# A helical minibinder against a HicA family toxin

Our starting design is an 84-residue helical minibinder, modelled against a bacterial HicA family toxin from a type II toxin-antitoxin system.

Target sequence: MGRLAGYSYREIIKKLRKPGFEFDRSAKGSHEIWWNPKTRKRTTVPNHPGDIPEGTLKEILNQAGIKEFVRLFRKHCIAGLSQT

Starting binder sequence: SPAAEREFTRMIKRLANRMLDIIEPIVEPKFLGEPPEKKDAEEFLKLYNEAKNIVAFGVKTGVFSKAKAQKIANILDEMYKMAQ

In silico complex, binder last:
């Protein structure tokens, strides 16, 4: 059980809303497309009872651009420290 | 001196990379509301304080201009906020 286990659909969408994701549309099965108009990133969220599996949480975050944000944040910090 | 400025900057960048190594794996869990582990937060704070001390010493000794020191401090504070 990883540190991301135990999140419900409600908890996931609450956290996605903070950086600006909005419900876009329903997709195949119980899945929903959520979209951030500022970043133009999309992520797919299952809307079903029970906790979302850790692998699915990681995919949601990856599609939401969280891993890309981390890479960009490192680049930003190091570049700023390197300016002469 | 320019050589001293480069050396202090190199020391700060080394600490910043270690701080970023701590930040990188915690961004996804923190995005979902999981706090960082205590040992990671303590190690981060130690590195942050070391870097801030080098900035302060650079100002005291005239190695950093006031503008350079403020830019570095702002970046270190961005990392601090990310780690919280």
């Amino acid at each position: 059980m990883g540190r991301l286990a135990g999140y419900s659909y409600r908890e996931i969408i609450k956290k996605l809303r903070k950086p600006g994701f909005e419900f876009d549309r329903s997709a195949k099965g119980s899945h929903e497309i959520w979209w951030n108009p500022k970043t133009r990133k999309r992520t797919t969220v299952p809307n079903h009872p029970g906790d979302i599996p850790e692998g699915t949480l990681k995919e949601i975050l990856n599609q939401a651009g969280i891993k890309e944000f981390v890479r960009l944040f490192r680049k930003h910090c190091i570049a700023g420290l390197s300016q002469t | 001196s320019p050589a001293a400025e480069r050396e202090f900057t190199r020391m700060i960048k080394r600490l910043a990379n270690r701080m970023l190594d701590i930040i990188e794996p915690i961004v996804e869990p923190k995005f979902l509301g999981e706090p960082p582990e205590k040992k990671d937060a303590e190690e981060f704070l130690k590195l942050y304080n070391e870097a801030k001390n080098i900035v302060a010493f650079g100002v005291k000794t005239g190695v950093f201009s006031k503008a350079k020191a403020q830019k570095i401090a702002n970046i270190l504070d961005e990392m601090y906020k990310m780690a919280q």

The binder lays its first and third helices against the toxin. On the first, L20 sits among target F73, R74, C77 and I78, while D21 and E24 form salt bridges with target R74. Further along, binder F31 contacts target K15, L16, L61 and I66, and binder L32 reaches target Y7, K15, L57 and L61. The third helix brings I72, I75, M79 and M82 to the target stretch from F69 to L81.

All structures here are computed, and the effect of each sequence change is inferred from those predictions, without measurement. Each candidate is built on, and compared with, the current lead, which at first is the starting design. Replacements always refer to the binder.

## The first helix

We begin with L20H+E34K, and the modelled interface deteriorates sharply. Binder L20 had filled a largely nonpolar site around target F73 and I78, and E34 lay against target R3. Histidine brings polarity to the first spot and lysine puts like charges together at the second. Either could matter, but the candidate has no reliable placement to inspect.

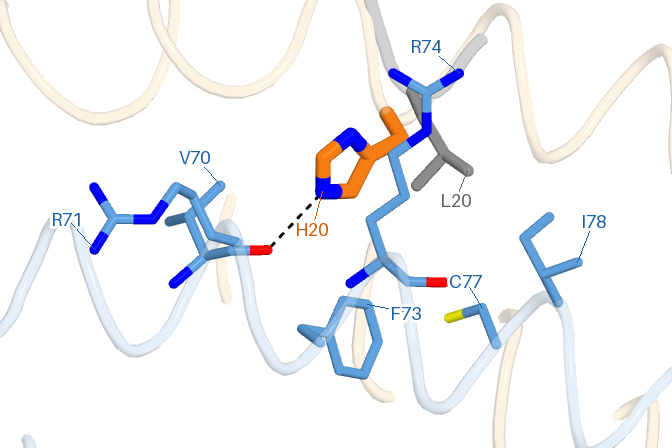
Binder replacement L20H near target F73, R74, C77 and I78, with the old side chain gray, the new one orange and target residues blue. Throughout, dashed lines are the polar contacts of just the one model drawn; the text counts only contacts that most of the models share.

With L20K+F31K, predicted binding is again greatly reduced, and the model cannot settle on a complex. Both original side chains rested on hydrophobic groups, F31 on target L16, L61 and I66. Burying charges there would plausibly be costly.

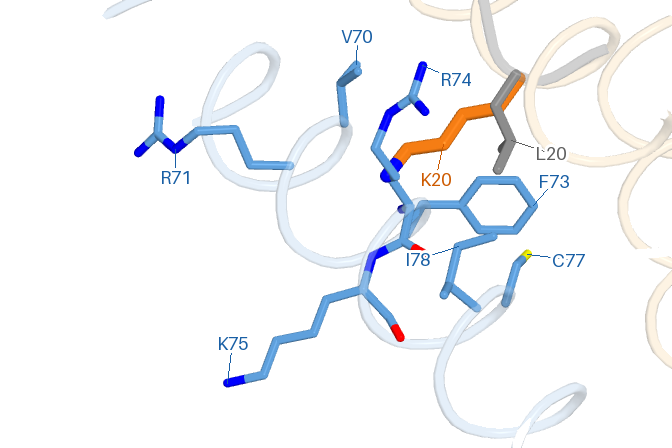
L20K, laid onto the earlier pose, near target F73, R74, C77 and I78.

Next comes E24L+F31Y, which is computed to be favorable. Binder position 24 gives up its salt bridge, and the leucine lies against target V70 and R74. The tyrosine keeps none of the phenylalanine's steady contacts. The binder shifts, bringing its V27 to target K18 and I66 and its N17 to target I78. The gain may come from this new seating, and we carry both replacements forward in the current lead.

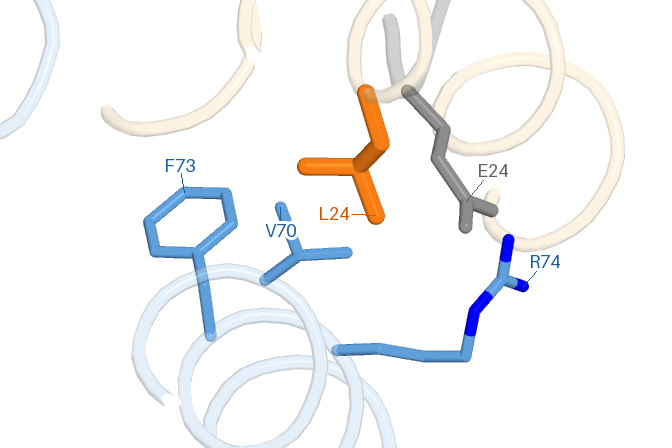
E24L beside target V70, F73 and R74, with the old binder laid onto the new pose.

The combination E5D+L32Q+K68L+Q84H is expected to hurt badly. No dependable pose emerges. In the lead, binder E5 and K68 only graze the target's tail, Q84 has a backbone hydrogen bond with target K18, and L32 nestles against target Y7, E54, L57 and K58. Making that leucine polar is a reasonable suspect, though it is not tested alone.

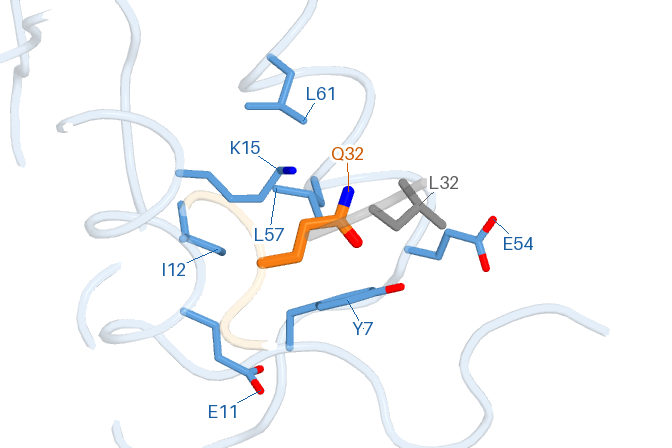
L32Q, laid onto the earlier pose, near target Y7, K15, E54 and L57.

K13I+P25K leaves predicted binding essentially unchanged. Binder I13 keeps the lysine's contact with target L81 but loses its hydrogen bond to target S82, which suggests that bond is dispensable. Position 25 has no lasting contact either way. The pose moves, and we keep the current lead.

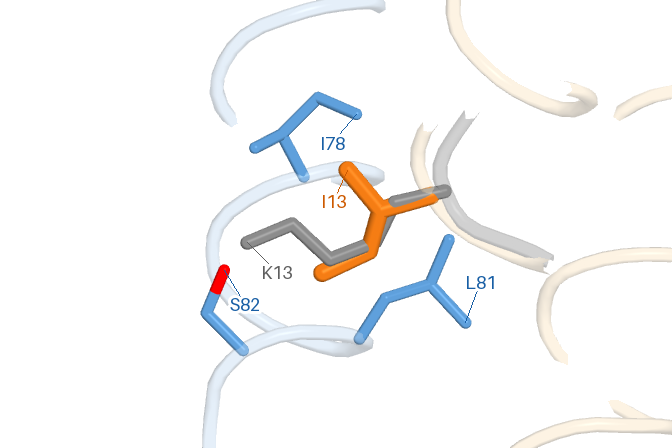
K13I near target I78, L81 and S82, with the old binder laid onto the new pose.

For D21K+E28I+L32K+E37D, the modelled interface deteriorates severely, leaving no trustworthy arrangement. Binder D21 had paired with target R74, so lysine would turn attraction into repulsion. Another lysine displaces the well-packed L32. Binder E28 had touched target V70, while E37 had no regular partner. We cannot divide the blame among them.

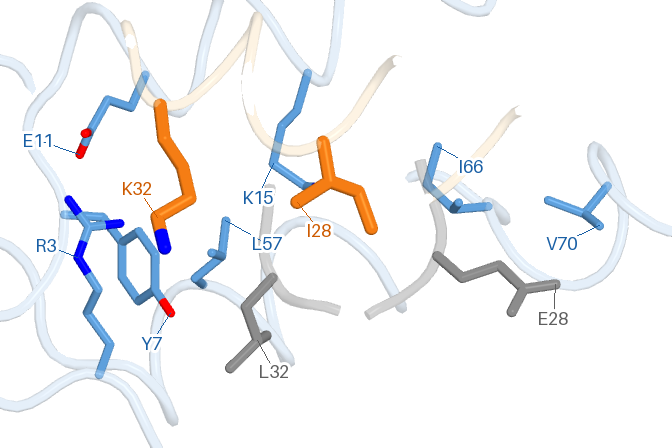
L32K and E28I, laid onto the earlier pose, near target Y7, K15, L57, I66 and V70.

## Where the first and third helices meet the toxin

L24V+M79I is computed to be unfavorable. The shorter binder V24 keeps target V70 but trades R74 for K67, and I79 retains the methionine's partners, target F73 and C77. Nearby, binder L20 loses target C77 and I78. Both new residues branch close to the backbone, which may disturb how the helices sit.

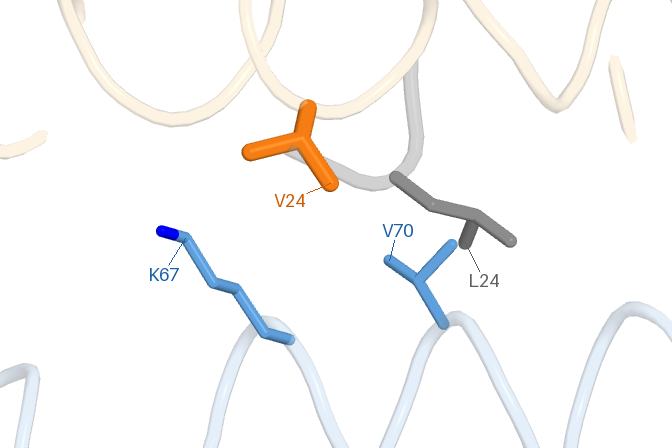
L24V beside target K67 and V70, with the old binder laid onto the new pose.

Predicted binding also falls with L24E+M82K. The restored binder glutamate forms a salt bridge, this time with target K67. Binder K82 still touches target F69 and F73 but loses the methionine's packing and backbone hydrogen bond with target K18. A positive charge probably suits this aromatic, lysine-flanked site poorly. Evidently a new salt bridge does not guarantee a gain.

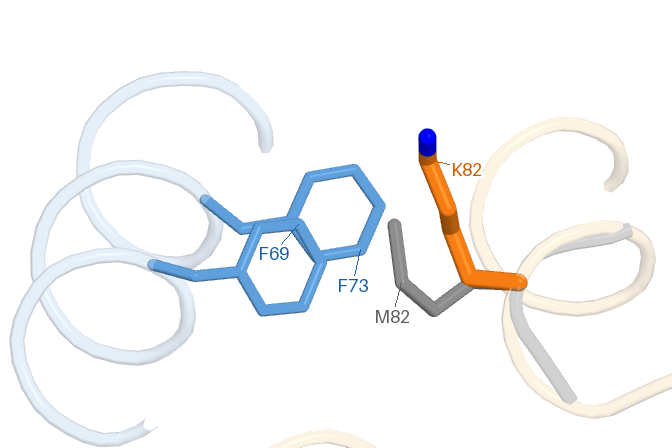
M82K against target F69 and F73, with the old binder laid onto the new pose.

Now take K13W+K68Q+A83Y+Q84D, where predicted binding drops steeply. Binder W13 contacts target I78 instead of L81 and S82, and the neighboring binder I12 loses target L81 too. The rest change little: Q68 meets target T84, Y83 still brushes target K18, and D84 preserves the backbone bond to it. The bulky tryptophan may be prying this end of the helix away.

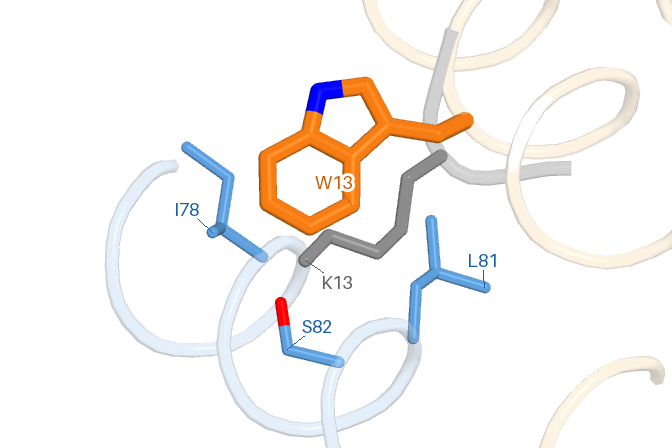
K13W near target I78, L81 and S82.

I75L+Q84I makes no appreciable difference to the modelled interface. Binder L75 keeps target G80 and L81 while exchanging C77 for H76, as a similar-sized hydrophobe might. Binder I84 loses the backbone bond to target K18, apparently at little cost. Neither is retained.

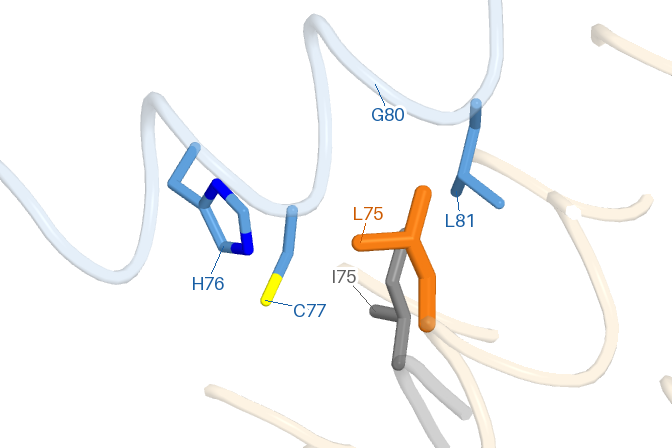
I75L among target H76, C77, G80 and L81.

The pair L32I+E78N is expected to hurt. Binder I32 leaves target Y7, E54, L57 and K58 for K15 and L61, with a backbone bond to K15. Binder N78 loses the glutamate's hydrogen bond to target H76 and just skims F73. Leucine's shape or glutamate's reach could each be what is missed.

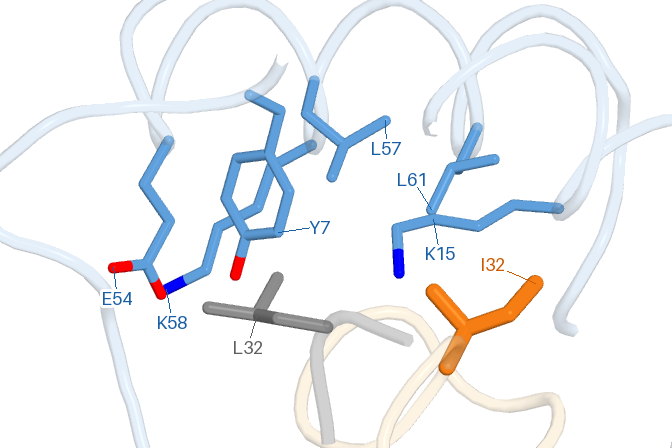
L32I near target Y7, K15, L57 and L61.

With L20H+P25K, the modelled interface deteriorates. Binder H20 holds on to target F73, R74 and C77 but loses I78, while K25 finds no steady partner. P25K was tolerated alongside K13I on this same lead, so suspicion falls on the histidine, a more polar occupant of a greasy site.

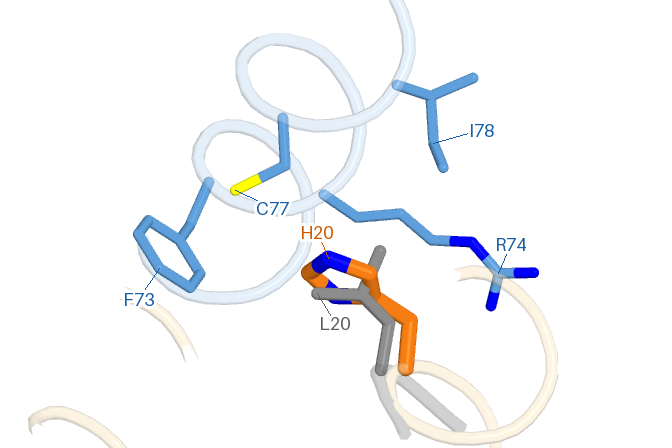
L20H among target F73, R74, C77 and I78, with the old binder laid onto the new pose.

Predicted binding is improved by K13L+Y31H+G33E+M82L. Binder L13 gives up the bond to target S82 and spans target I78 and L81, a natural match for leucine. Binder L82 keeps the methionine's contacts with target K18, F69 and F73. H31, like the tyrosine, makes no consistent contact, and E33 lightly touches target Y7 where glycine grazed K15. No single replacement can claim the gain, and all four enter the current lead.

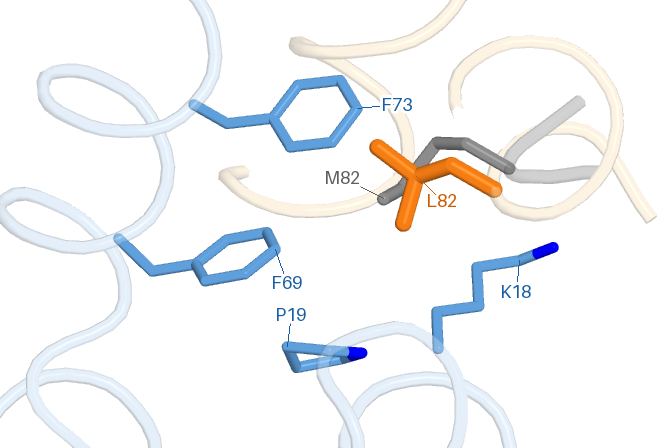
M82L beside target K18, P19, F69 and F73.

I12Y+L20W is computed to be strongly unfavorable, and no credible complex forms. Binder I12 had rested on target L81, and L20 was already closely surrounded by target F73, R74, C77 and I78. Large rings may simply not fit these places.

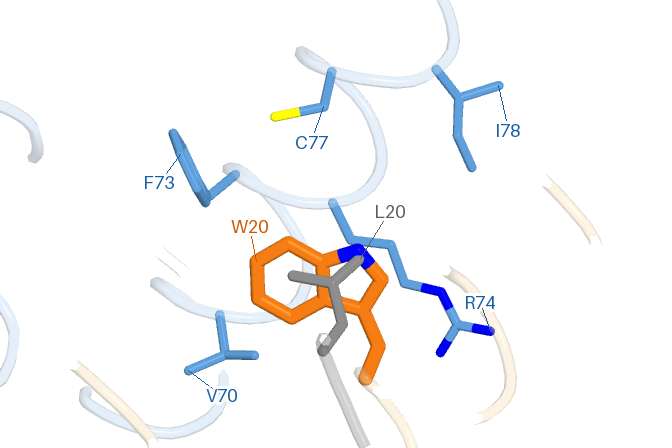
L20W near target F73, R74, C77 and I78.

## The end of the first helix and its loop

Moving to V27L+V55T, the modelled interface improves. Binder L27 keeps target F69 and V70 and extends to K18, while binder P29 picks up target K58 and E28 loses target I66 and K67. Position 55, on the second helix, stays out of steady contact. Leucine's extra reach is the likelier explanation, and both replacements join the current lead.

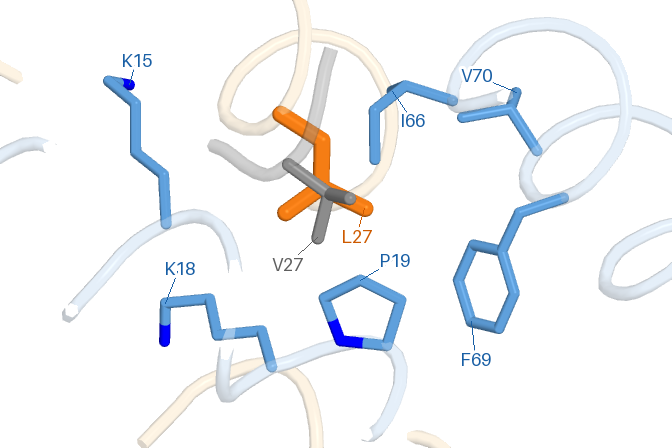
V27L among target K18, I66, F69 and V70.

For P29M+E78M, predicted binding stays about level. Binder P29 had touched target K58 and L61, and the longer methionine reaches Y7, K15, L57 and L61. Binder M78 lies against target F73 and H76 without the glutamate's hydrogen bond. Gains and losses may cancel, and the lead stays as it is.

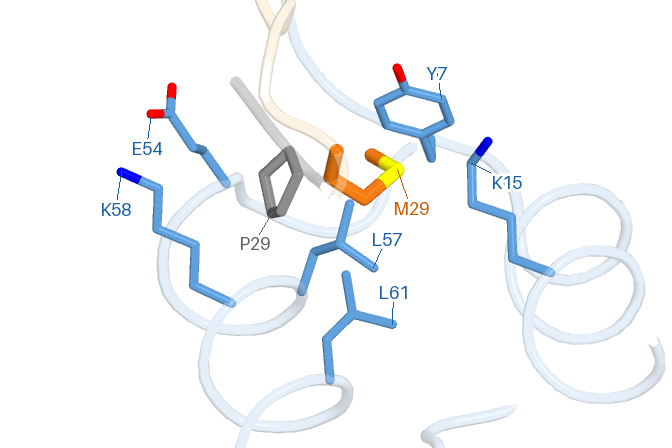
P29M near target Y7, K15, L57 and L61.

P25K+H31F is expected to hurt considerably. Binder K25 again lacks a steady partner. F31, replacing a histidine that had none, only grazes target G2, E54 and K58, far from filling its original hydrophobic site. Binder L24 loses target R74, and E28 gains target K67. These contacts hardly explain so large a drop.

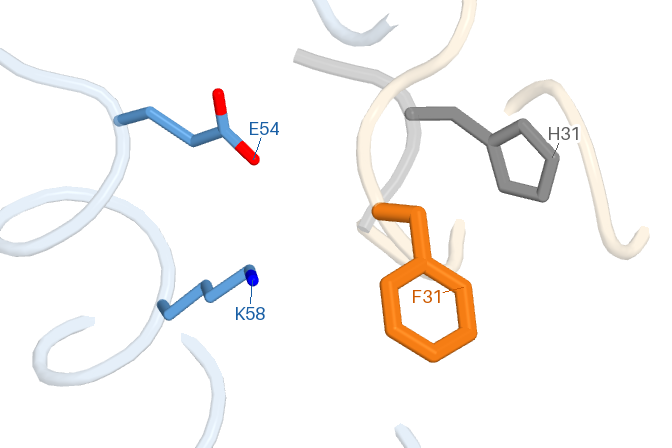
H31F near target E54 and K58, with the old binder laid onto the new pose.

With P29M+H31F, the modelled interface improves greatly. The binder shifts, and its F31 returns to target K15, L16, L61 and I66. M29 rests on target R3, leaving the proline's partners K58 and L61 to binder E28, which forms salt bridges with R3 and K58 and packs against L61. Binder L24 loses target V70 and R74.

Neither replacement gave a gain with its previous partner, so they appear to cooperate. Perhaps removing proline lets the helix end rearrange to seat the ring. This becomes the current lead.

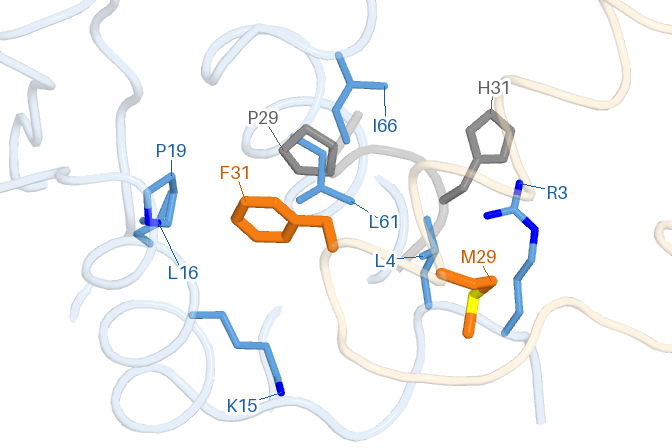
H31F and P29M near target R3, K15, L16, L61 and I66, with the old binder laid onto the new pose.

E33Y+E37Q reduces predicted binding drastically. In the lead, binder E33 forms salt bridges with target K15 and K18, and E37 lies against target R3. The tyrosine instead contacts target R3, L4 and E54, hydrogen bonding to the last, while the glutamine loses steady contact. The pose shifts and binder E28 loses its salt bridges. The loop's negative charges probably help hold the lead's arrangement.

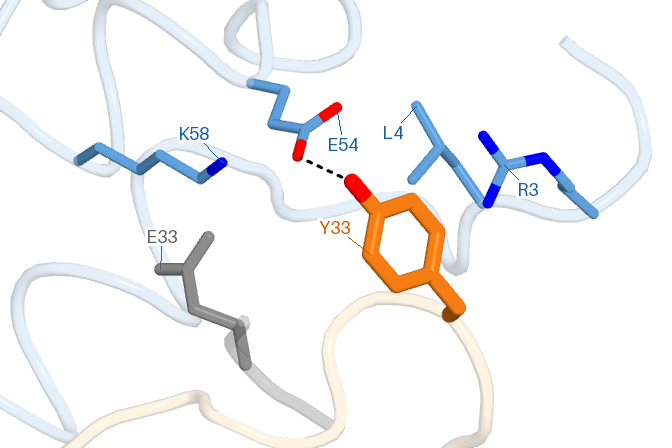
E33Y near target R3, L4, E54 and K58, with the old binder laid onto the new pose.

## What this target wants

The best design overall is the lead produced by P29M+H31F. It differs from the start by K13L+E24L+V27L+P29M+G33E+V55T+M82L, with phenylalanine back at position 31. Its interface is confidently modelled, and its predicted binding is far better than the starting design's.

Final binder sequence: SPAAEREFTRMILRLANRMLDIILPILEMKFLEEPPEKKDAEEFLKLYNEAKNITAFGVKTGVFSKAKAQKIANILDEMYKLAQ

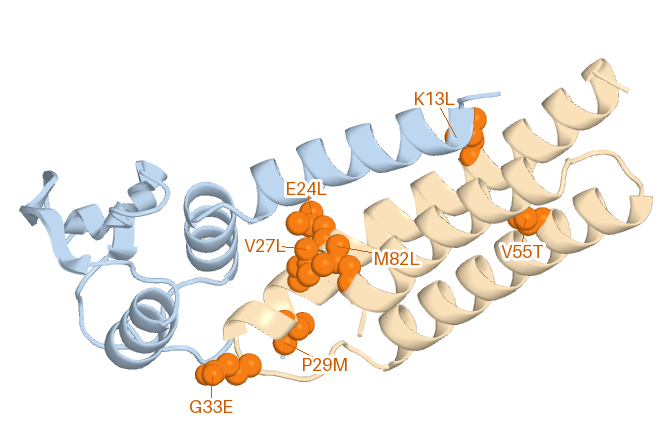
The final complex, with the target pale blue, the binder pale orange and side chains that differ from the start as orange spheres.

The predictions favor medium-sized hydrophobic side chains along the target stretch from F69 to L81. Binder L20 sits at the center, I12, L13, I72 and I75 gather around target L81, M79 covers target F73 and C77, and L27 and L82 meet target F69. At the other patch, they favor binder F31 against target L16, L61 and I66, provided position 29 accommodates it, as methionine does, with L32 against target Y7 and L57.

Around these patches, the predictions favor acidic binder residues facing the toxin's positive charges: D21 for target R74, E28 for R3 and K58, and E33 for K15 and K18. Binder positions 24 and 55 end without steady contacts, and position 84 seems tolerant.

Since replacements always came in groups, the cautions are inferences. The predictions argue against polar or charged residues at binder positions 20 and 32, large aromatics at 12, 13 and 20, lysine at 21, 31 or 82, and stripping the acidic residues from the loop after the first helix.